Study questions on a nanobody against an AIG2-like protein from Halobacteriovorax

The very first residue of this target, its starting methionine, lies within the surface that the nanobody covers. Around it, strands, loops and a helix offer greasy side chains, an exposed tyrosine and lysines. The target is the gamma-glutamylcyclotransferase AIG2-like domain-containing protein from Halobacteriovorax, and the sequence shown may be one domain of it. All structures and outcomes here are computed, not measured: every verdict on binding is a prediction drawn from a modeled interface.

Target sequence: MKIFVFGSLLSQDVLNIVLGENHIRLDKLPIKEISNFQAYYVENEDYPMLVEKEYEVLSGKVITIDNKEHLDRLTHYEGEENPLKIISADDSLYAFLADSTLTPSPKKWDLNNWLQSPAYKDFLERVKKFMSQIELGLDNW
Starting nanobody sequence: QVQLQESGGGLVQPGGSLRLSCAASGTILSKNIVGWYRQAPGKERELVASITPGGTIAYAESVEGRFTISRDNVKNTLYLQMNSLKPEDTAMYYCRDETNFSWGQGTQVTVSS

In silico complex, binder last:
């Protein structure tokens, strides 16, 4: 399964925490552009959402997921508010798209600014804790 | 444990119609990303149509407007209605449960005069 990633998953540290053991090297992947999408910060949050936006272009990368464990971990990370959807049948390309429960702010997502912010280190700590709950089976509330 | 069984393939003339079925067991199709792929001789397997649990549907450009994906959640069965068939549609057609990384065995569709 080919999944377009654009936000926090473009941090190698975040990707490794989310997937666990993997062989994905983001620095070895080519940049992919997708049309009619844009990334915004979630309203009052420090993380992004992908939104359909006519005439916009978004840069990201394509990761290949070939096992259920990694897919289940990604789905858990993204949450029910970001269901996985197909965005190009001809490219066999999927992405996690925000549903109606998330409200975008007017602020476009900026990965480099986010990586350099104090929010990033706090985010890494939260993601480690959140993903460890899968291994304990505590996510089935 | 997941089993996907395709049926409904066959020989049809150009302009004809076929309906493919995929009966599933060991999985619930309505909870998964499921779809149809096809593979012509000497070509790579390509996505034809996909449907998500939320009902988002996408088609390959080559089949859009001619093919319709649907599912029956009661029968746990995936369908592909194929209309206005062309010789280029000749391929082995596979049911796919993307969520479980599972394939059916395929059903042959041959469009020939």
């Amino acid at each position: 399964m080919k999944i377009f990633v654009f936000g926090s998953l473009l941090s190698q540290d975040v990707l490794n925490i989310v997937l666990g053991e993997n062989h994905i090297r983001l620095d070895k992947l080519p940049i992919k552009e997708i049309s009619n999408f844009q990334a915004y910060y979630v309203e009052n949050e420090d993380y992004p959402m992908l939104v359909e936006k006519e005439y916009e272009v978004l840069s990201g990368k394509v990761i290949t997921i070939d096992n259920k464990e990694h897919l289940d971990r990604l789905t858990h990370y993204e949450g029910e508010e970001n269901p996985l959807k197909i965005i190009s049948a001809d490219d066999s390309l999927y992405a996690f798209l925000a549903d109606s429960t998330l409200t975008p702010s007017p602020k476009k997502w900026d990965l480099n600014n986010w990586l350099q912010s104090p929010a990033y280190k706090d985010f890494l700590e939260r993601v480690k804790k959140f993903m460890s709950q899968i291994e304990l089976g505590l996510d089935n509330w | 444990q997941v089993q996907l069984q395709e049926s409904g393939g066959g020989l049809v003339q150009p302009g004809g119609s076929l309906r493919l079925s995929c009966a599933a067991s060991g999985t619930i199709l309505s909870k998964n990303i499921v779809g149809w792929y096809r593979q012509a001789p000497g070509k790579e397997r390509e996505l034809v149509a996909s449907i998500t649990p939320g009902g988002t549907i996408a088609y390959a450009e080559s089949v859009e407007g001619r093919f319709t994906i649907s599912r029956d959640n009661v029968k746990n069965t995936l369908y592909l209605q194929m209309n206005s068939l062309k010789p280029e549609d000749t391929a082995m057609y596979y049911c796919r449960d993307e969520t479980n990384f599972s394939w059916g065995q395929g059903t042959q569709v041959t469009v020939s005069s």

Residues are numbered sequentially along each chain. On the target, Met1, Ile65, Leu84, Lys85, Ile86, Ser92 and Tyr94 lie in strands, Lys68 and Leu71 in a helix, and Asp66, Asn67, Ala89 and Asp90 in loops. In the starting model, nanobody Phe101 (CDR3) covers Ile65, Asp66, Asn67, Lys68 and Leu71. Ile33 (CDR1) rests on Leu84 and Tyr94, while framework Leu47 meets Ile86 and Ala89. Ser50 and Ala58 (CDR2) both touch Ile86, and Ser50 also hydrogen-bonds to Tyr94. Framework Glu61 makes a backbone hydrogen bond to Asp90, although the two acidic side chains sit close together.

Each candidate below changes the parent, meaning the best design so far, and replaces it only if predicted to bind better.

Q: The first candidate carries the mutation Glu98→Thr, in CDR3 of the nanobody. How does it compare with the parent?
A: Predicted affinity stays about level, so the parent is kept. Glu98 makes only marginal contact with target Met1, Leu71 and Tyr94. Thr98 settles against Met1, and Phe101 reaches Met1 too, but Ser50 loses its hydrogen bond to Tyr94. The gains and the loss plausibly offset each other.

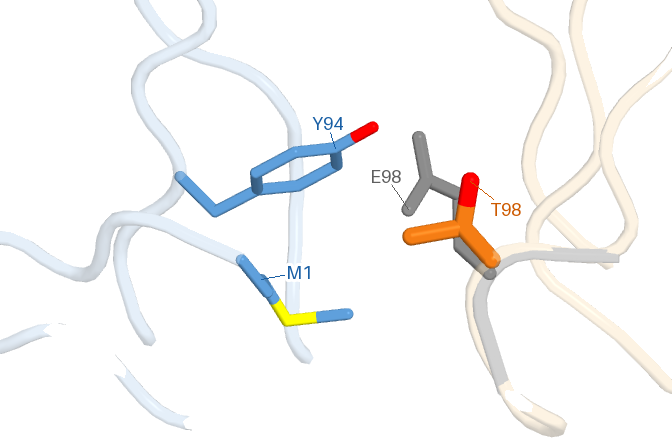
Close-up of Glu98→Thr, with the old side chain in gray, the new one in orange and target residues Met1 and Tyr94 in blue. In every panel, a dashed line is a polar contact in that particular model; the description keeps to bonds found in a majority of the models.

Q: The next candidate has Thr56→Asp, in CDR2. What does an acid do here?
A: The mutation is predicted to strengthen binding, and this design becomes the new parent. Thr56 makes only slight contact with target Lys85, whereas Asp56 lies firmly against it. The likely reason is charge: an acid suits a neighboring lysine better than a neutral threonine does.

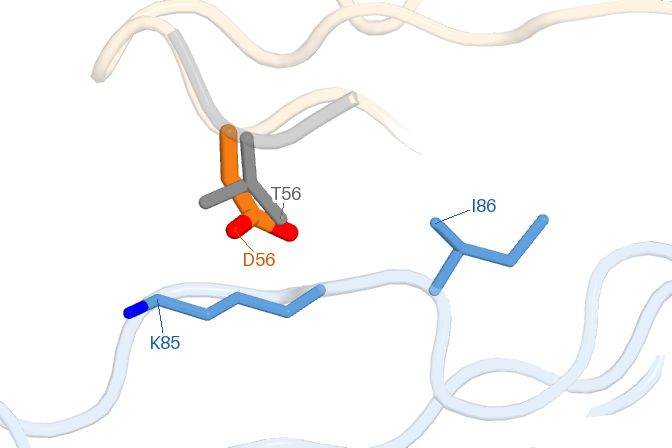
Close-up of Thr56→Asp beside target residues Lys85 and Ile86.

Q: Two mutations now arrive together, Lys31→Arg in CDR1 and Ala58→Pro in CDR2. How does the pair fare?
A: A large predicted loss follows, and the parent stays. Lys31 has no steady contact with the target, while Ala58 sits on Ile86. The model cannot place either new side chain reliably, so there are no new contacts to interpret. Proline's rigid ring may be poorly tolerated at 58, but the pair does not separate the two effects.

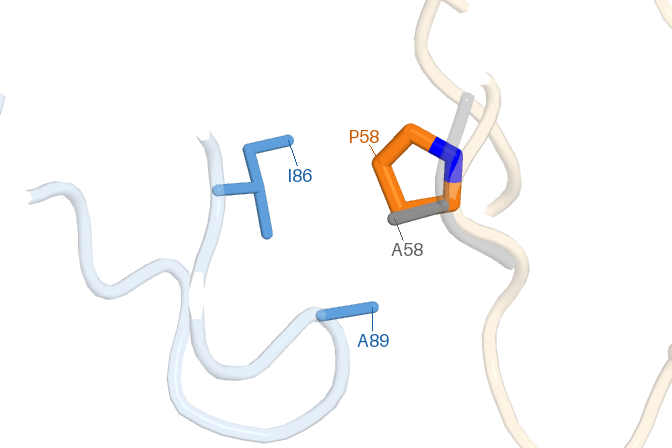
Close-up of Ala58→Pro beside target residues Ile86 and Ala89.

Q: What happens when Tyr59→Gly, at the end of CDR2, removes a whole side chain?
A: This candidate is expected to reduce affinity, and the parent is retained. Both Tyr59 and Gly59 only graze target Ala89, so direct contact explains little. Elsewhere, a hydrogen bond to Tyr94 passes from Ser50 to Glu98. Perhaps the missing ring leaves the nanobody's own surface less well supported.

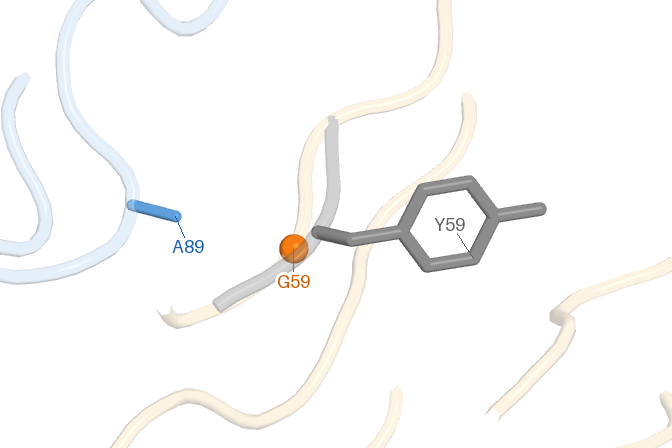
Close-up of Tyr59→Gly beside target residue Ala89.

Q: Phe101→Ile replaces an aromatic ring in CDR3 with a branched aliphatic chain. Does the exchange suit the site?
A: Predicted affinity falls steeply, and the parent remains. Phe101 spans Ile65, Asp66, Asn67, Lys68 and Leu71, but Ile101 keeps only Asp66 and Lys68. New contacts from Leu47 to Ile86 and from Glu98 to Tyr94 do not compensate. The smaller, non-aromatic side chain probably covers too little of this surface.

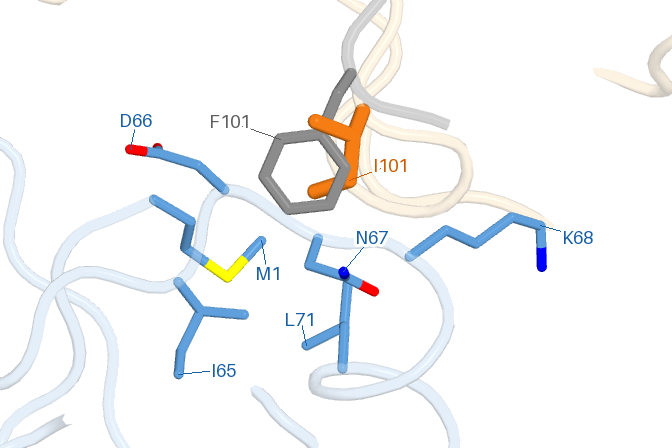
Close-up of Phe101→Ile beside target residues Met1, Ile65, Asp66, Asn67, Lys68 and Leu71.

Q: Another candidate pairs Glu98→Met with Asn100→Asp, both in CDR3. What is the combined effect?
A: The pair is predicted to weaken binding, so neither mutation is carried forward. Glu98 rests on Met1 in this parent, while Met98 turns to Tyr94. Asn100 lies against Lys68, and Asp100 forms a salt bridge with that same lysine. The contacts do not explain the loss, and the two mutations cannot be judged separately.

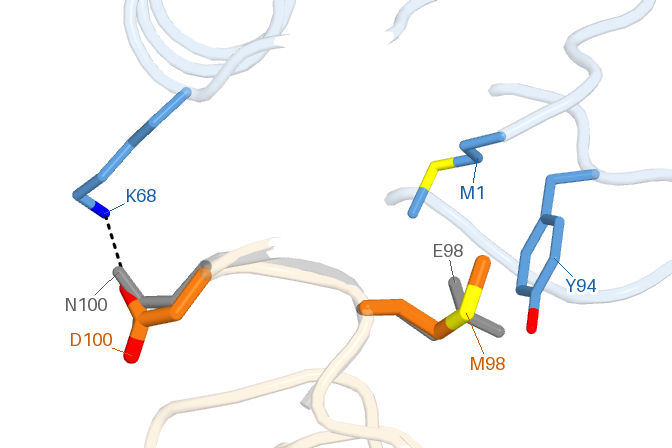
Close-up of Glu98→Met and Asn100→Asp beside target residues Met1, Lys68 and Tyr94.

Q: Phe101→Leu tests a different aliphatic side chain at the CDR3 position examined earlier. Where does it land?
A: It brings a predicted loss, plain but smaller than isoleucine's, and the parent stands. Leu101 still touches Asp66, Asn67 and Leu71 but gives up Ile65 and Lys68. Leu47 gains contacts with Ile86 and Ser92, and Glu98 gains a hydrogen bond to Tyr94, without rescuing the design. Again, a smaller side chain without a ring seems to be a poorer cover.

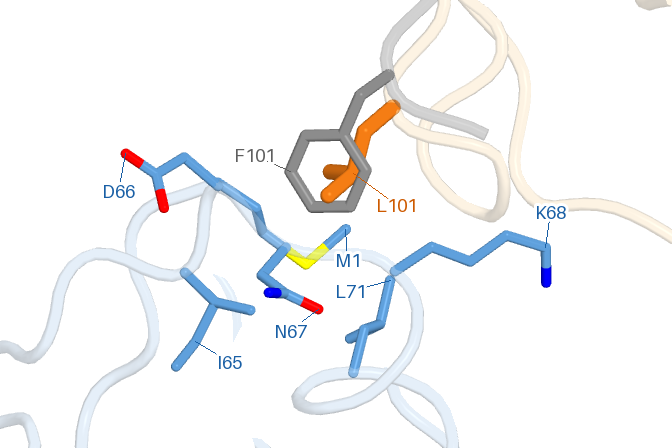
Close-up of Phe101→Leu beside target residues Met1, Ile65, Asp66, Asn67, Lys68 and Leu71.

Q: In CDR2, Thr52→Asp introduces an acid near the one already at 56. What follows?
A: The mutation is predicted to strengthen binding greatly, and it joins Asp56 in the new parent. Thr52 makes only faint contact with Leu84 and Lys85, while Asp52 packs against Lys85 and forms a salt bridge with it. Glu98 also gains a hydrogen bond to Tyr94 and Phe101 reaches Met1, though Ser50 loses its bond to Tyr94. Opposite charges meeting at Lys85 are the likeliest source of the gain.

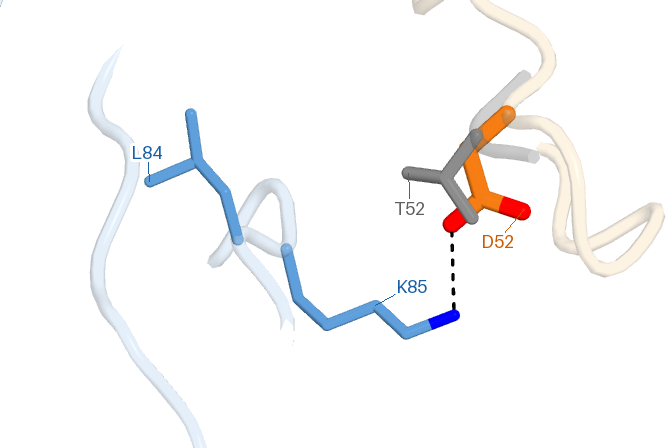
Close-up of Thr52→Asp beside target residues Leu84 and Lys85.

Q: Ala58→Asp in CDR2 is combined with Phe101→His in CDR3. How does this candidate compare?
A: It is expected to reduce affinity severely, and the parent is unchanged. Ala58 had been sitting on Ile86, and Phe101 on Met1, Ile65, Asp66, Asn67, Lys68 and Leu71. Neither replacement has a dependable modeled position. Both are more polar than the residues they replace, which may suit these greasy contacts badly, but their shares of the loss are unknown.

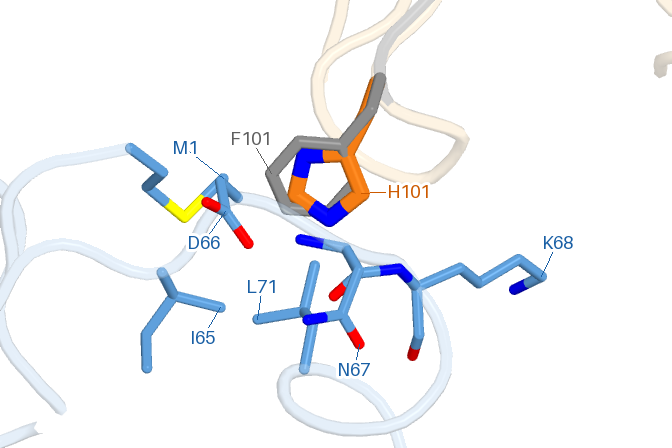
Close-up of Phe101→His, laid onto the earlier design's pose, beside target residues Met1, Ile65, Asp66, Asn67, Lys68 and Leu71.

Q: Glu98→Thr returns, now on the parent that carries Asp52 and Asp56. Does the new background matter?
A: Predicted affinity is again essentially unchanged, so Glu98 stays in the parent. Here Glu98 packs against Tyr94 and hydrogen-bonds to it, while Thr98 sits on Met1 instead. Leu47 also loses its contact with Ser92. One set of contacts seems to stand in for another.

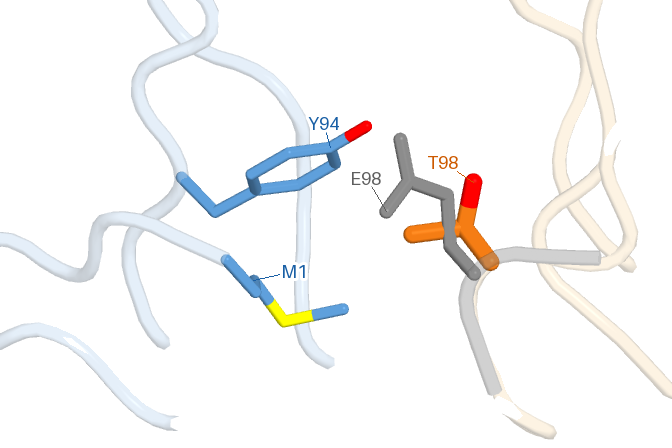
Close-up of Glu98→Thr on the later parent, beside target residues Met1 and Tyr94.

Q: The same Glu98→Thr is now joined by Ser50→Asn in CDR2. What does the pair do?
A: The pair is predicted to strengthen binding, and both mutations enter the new parent. Ser50 only skims Ile86 and Tyr94, whereas Asn50 packs on both and hydrogen-bonds to Tyr94. Thr98 once more trades Tyr94 for Met1. Since Thr98 alone made no real difference on this same parent, the gain probably depends on Asn50, whose longer polar side chain reaches more of the target.

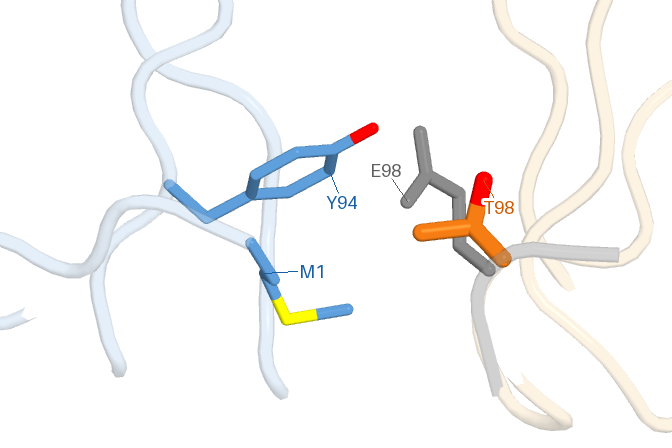
Close-up of Glu98→Thr, from the candidate that also carries Ser50→Asn, beside target residues Met1 and Tyr94.

Q: Next come two large aromatic residues, Ala58→Tyr in CDR2 and Thr99→Trp in CDR3. Is there room for them?
A: Predicted affinity drops heavily, and the parent is kept. Ala58 lightly touches Ile86 and Ala89, and Thr99 lightly touches Lys68 and Leu71. The model gives no trustworthy placement for either new ring. Excess bulk is a reasonable suspicion, though the pair cannot show which position suffers more.

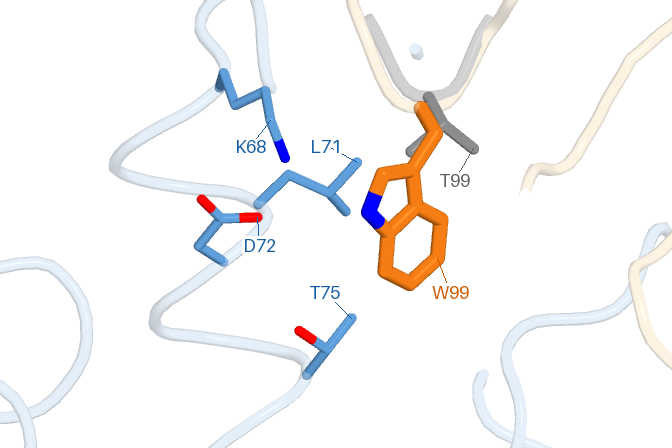
Close-up of Thr99→Trp beside target residues Lys68, Leu71, Asp72 and Thr75.

Q: Thr99→Tyr tries an aromatic residue at that CDR3 position on its own. What is the result?
A: The candidate is predicted to weaken binding, so Thr99 remains. Yet Tyr99 looks busier than threonine: it packs on Lys68 and Leu71 and hydrogen-bonds to Asp72 and Thr75. These contacts do not explain the loss. Any cost of fitting the larger side chain is not visible in them.

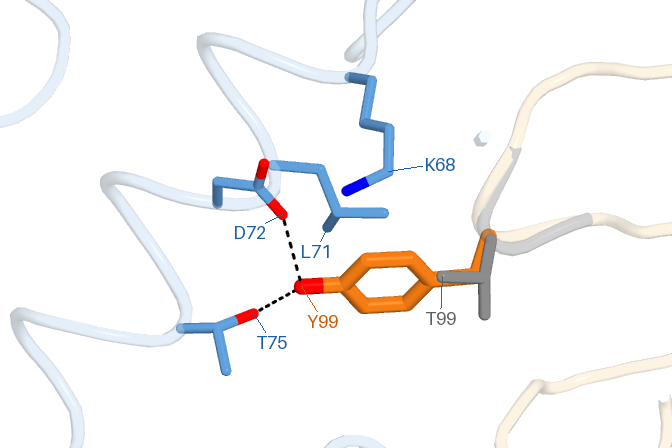
Close-up of Thr99→Tyr beside target residues Lys68, Leu71, Asp72 and Thr75.

Q: Asn50→Tyr puts a ring at the center of CDR2's contact with the target. How does it compare with asparagine?
A: A steep predicted loss results, and Asn50 is retained. Tyr50 still packs on Ile86 and Tyr94, and its side chain hydrogen-bonds to the backbone of Ile86. However, the bond from Asn50 to Tyr94 is gone, and Leu47 no longer meets Ser92. Tyrosine is probably too large for this spot.

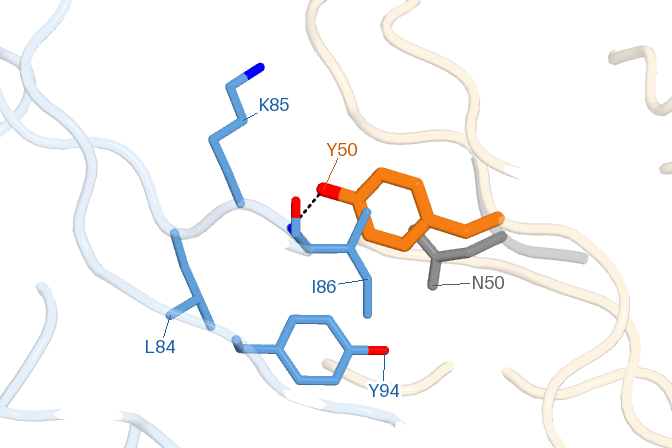
Close-up of Asn50→Tyr beside target residues Leu84, Lys85, Ile86 and Tyr94.

Q: Ile33→Phe in CDR1 and Ala58→Val in CDR2 both enlarge greasy side chains. What do they do together?
A: Together they are expected to reduce affinity greatly, leaving the parent in place. Phe33 keeps Ile33's contacts with Leu84 and Tyr94, and Val58 packs more firmly than alanine on Ile86 and Ala89. Meanwhile Asn50 loses its packing and hydrogen bond to Tyr94, and Leu47 loses Ser92. The added bulk may displace these neighbors, but neither mutation can be blamed alone.

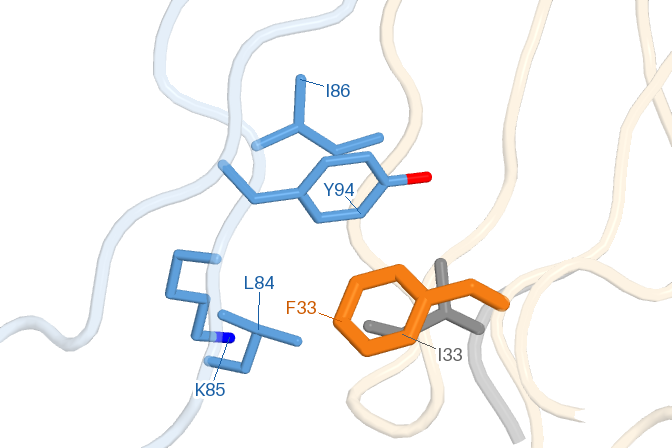
Close-up of Ile33→Phe beside target residues Leu84, Lys85, Ile86 and Tyr94.

Q: Tyr59→Phe removes only a hydroxyl group from CDR2. Is that hydroxyl needed?
A: Apparently not: predicted affinity is about the same, and the parent keeps Tyr59. Both side chains just brush Ala89. With glycine predicted to be worse here, the ring seems to matter more than its hydroxyl.

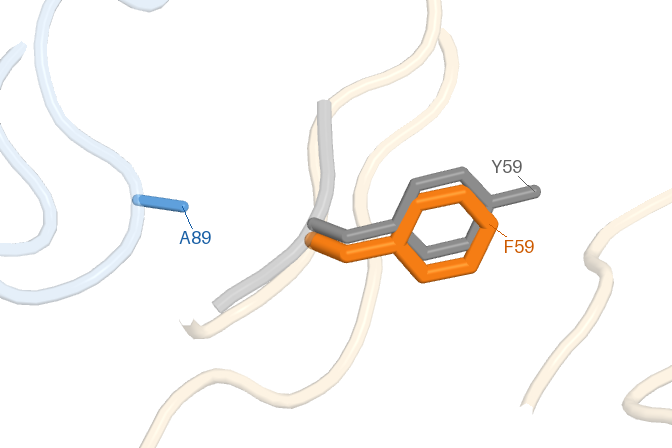
Close-up of Tyr59→Phe beside target residue Ala89.

The overall best is therefore the parent carrying Ser50→Asn, Thr52→Asp, Thr56→Asp and Glu98→Thr. It is predicted to bind far better than the starting design, and its modeled interface is confident. Both Asp52 and Asp56 form salt bridges with Lys85 in it.

Final nanobody sequence: QVQLQESGGGLVQPGGSLRLSCAASGTILSKNIVGWYRQAPGKERELVANIDPGGDIAYAESVEGRFTISRDNVKNTLYLQMNSLKPEDTAMYYCRDTTNFSWGQGTQVTVSS

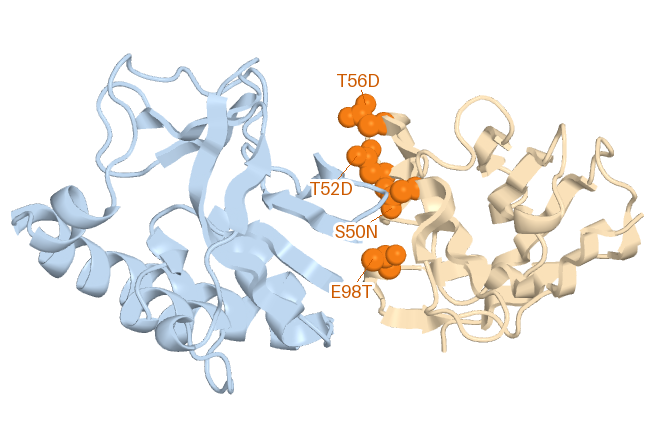
The whole final complex, with the target in pale blue, the nanobody in pale orange and the side chains that differ from the start as orange spheres.

What does this target want from a binder? The predictions favor acids at 52 and 56, facing Lys85; each helped when introduced alone. They favor phenylalanine at 101, where one broad aromatic side chain covers Met1, Ile65, Asp66, Asn67, Lys68 and Leu71. Isoleucine and leucine both fall short there, and histidine fails in a pair.

At 50, a mid-sized polar side chain that can hydrogen-bond to Tyr94 looks best: asparagine does well alongside Thr98, while tyrosine is strongly disfavored. Position 98 is tolerant, with glutamate and threonine nearly interchangeable. Position 59 appears to want an aromatic ring, with or without its hydroxyl.

The predictions also advise caution with size. Alanine at 58 is the safest choice, since proline, aspartate, tyrosine and valine all appear in much weaker candidates, though always with a second mutation. Threonine at 99 is preferred to tyrosine, and tryptophan fails there in a pair. Ile33 already fits Leu84 and Tyr94, and phenylalanine has been tried only alongside Val58. Finally, extra contacts are no guarantee: Tyr99 gains hydrogen bonds, and Asp100, paired with Met98, gains a salt bridge, yet both candidates are predicted to bind less well.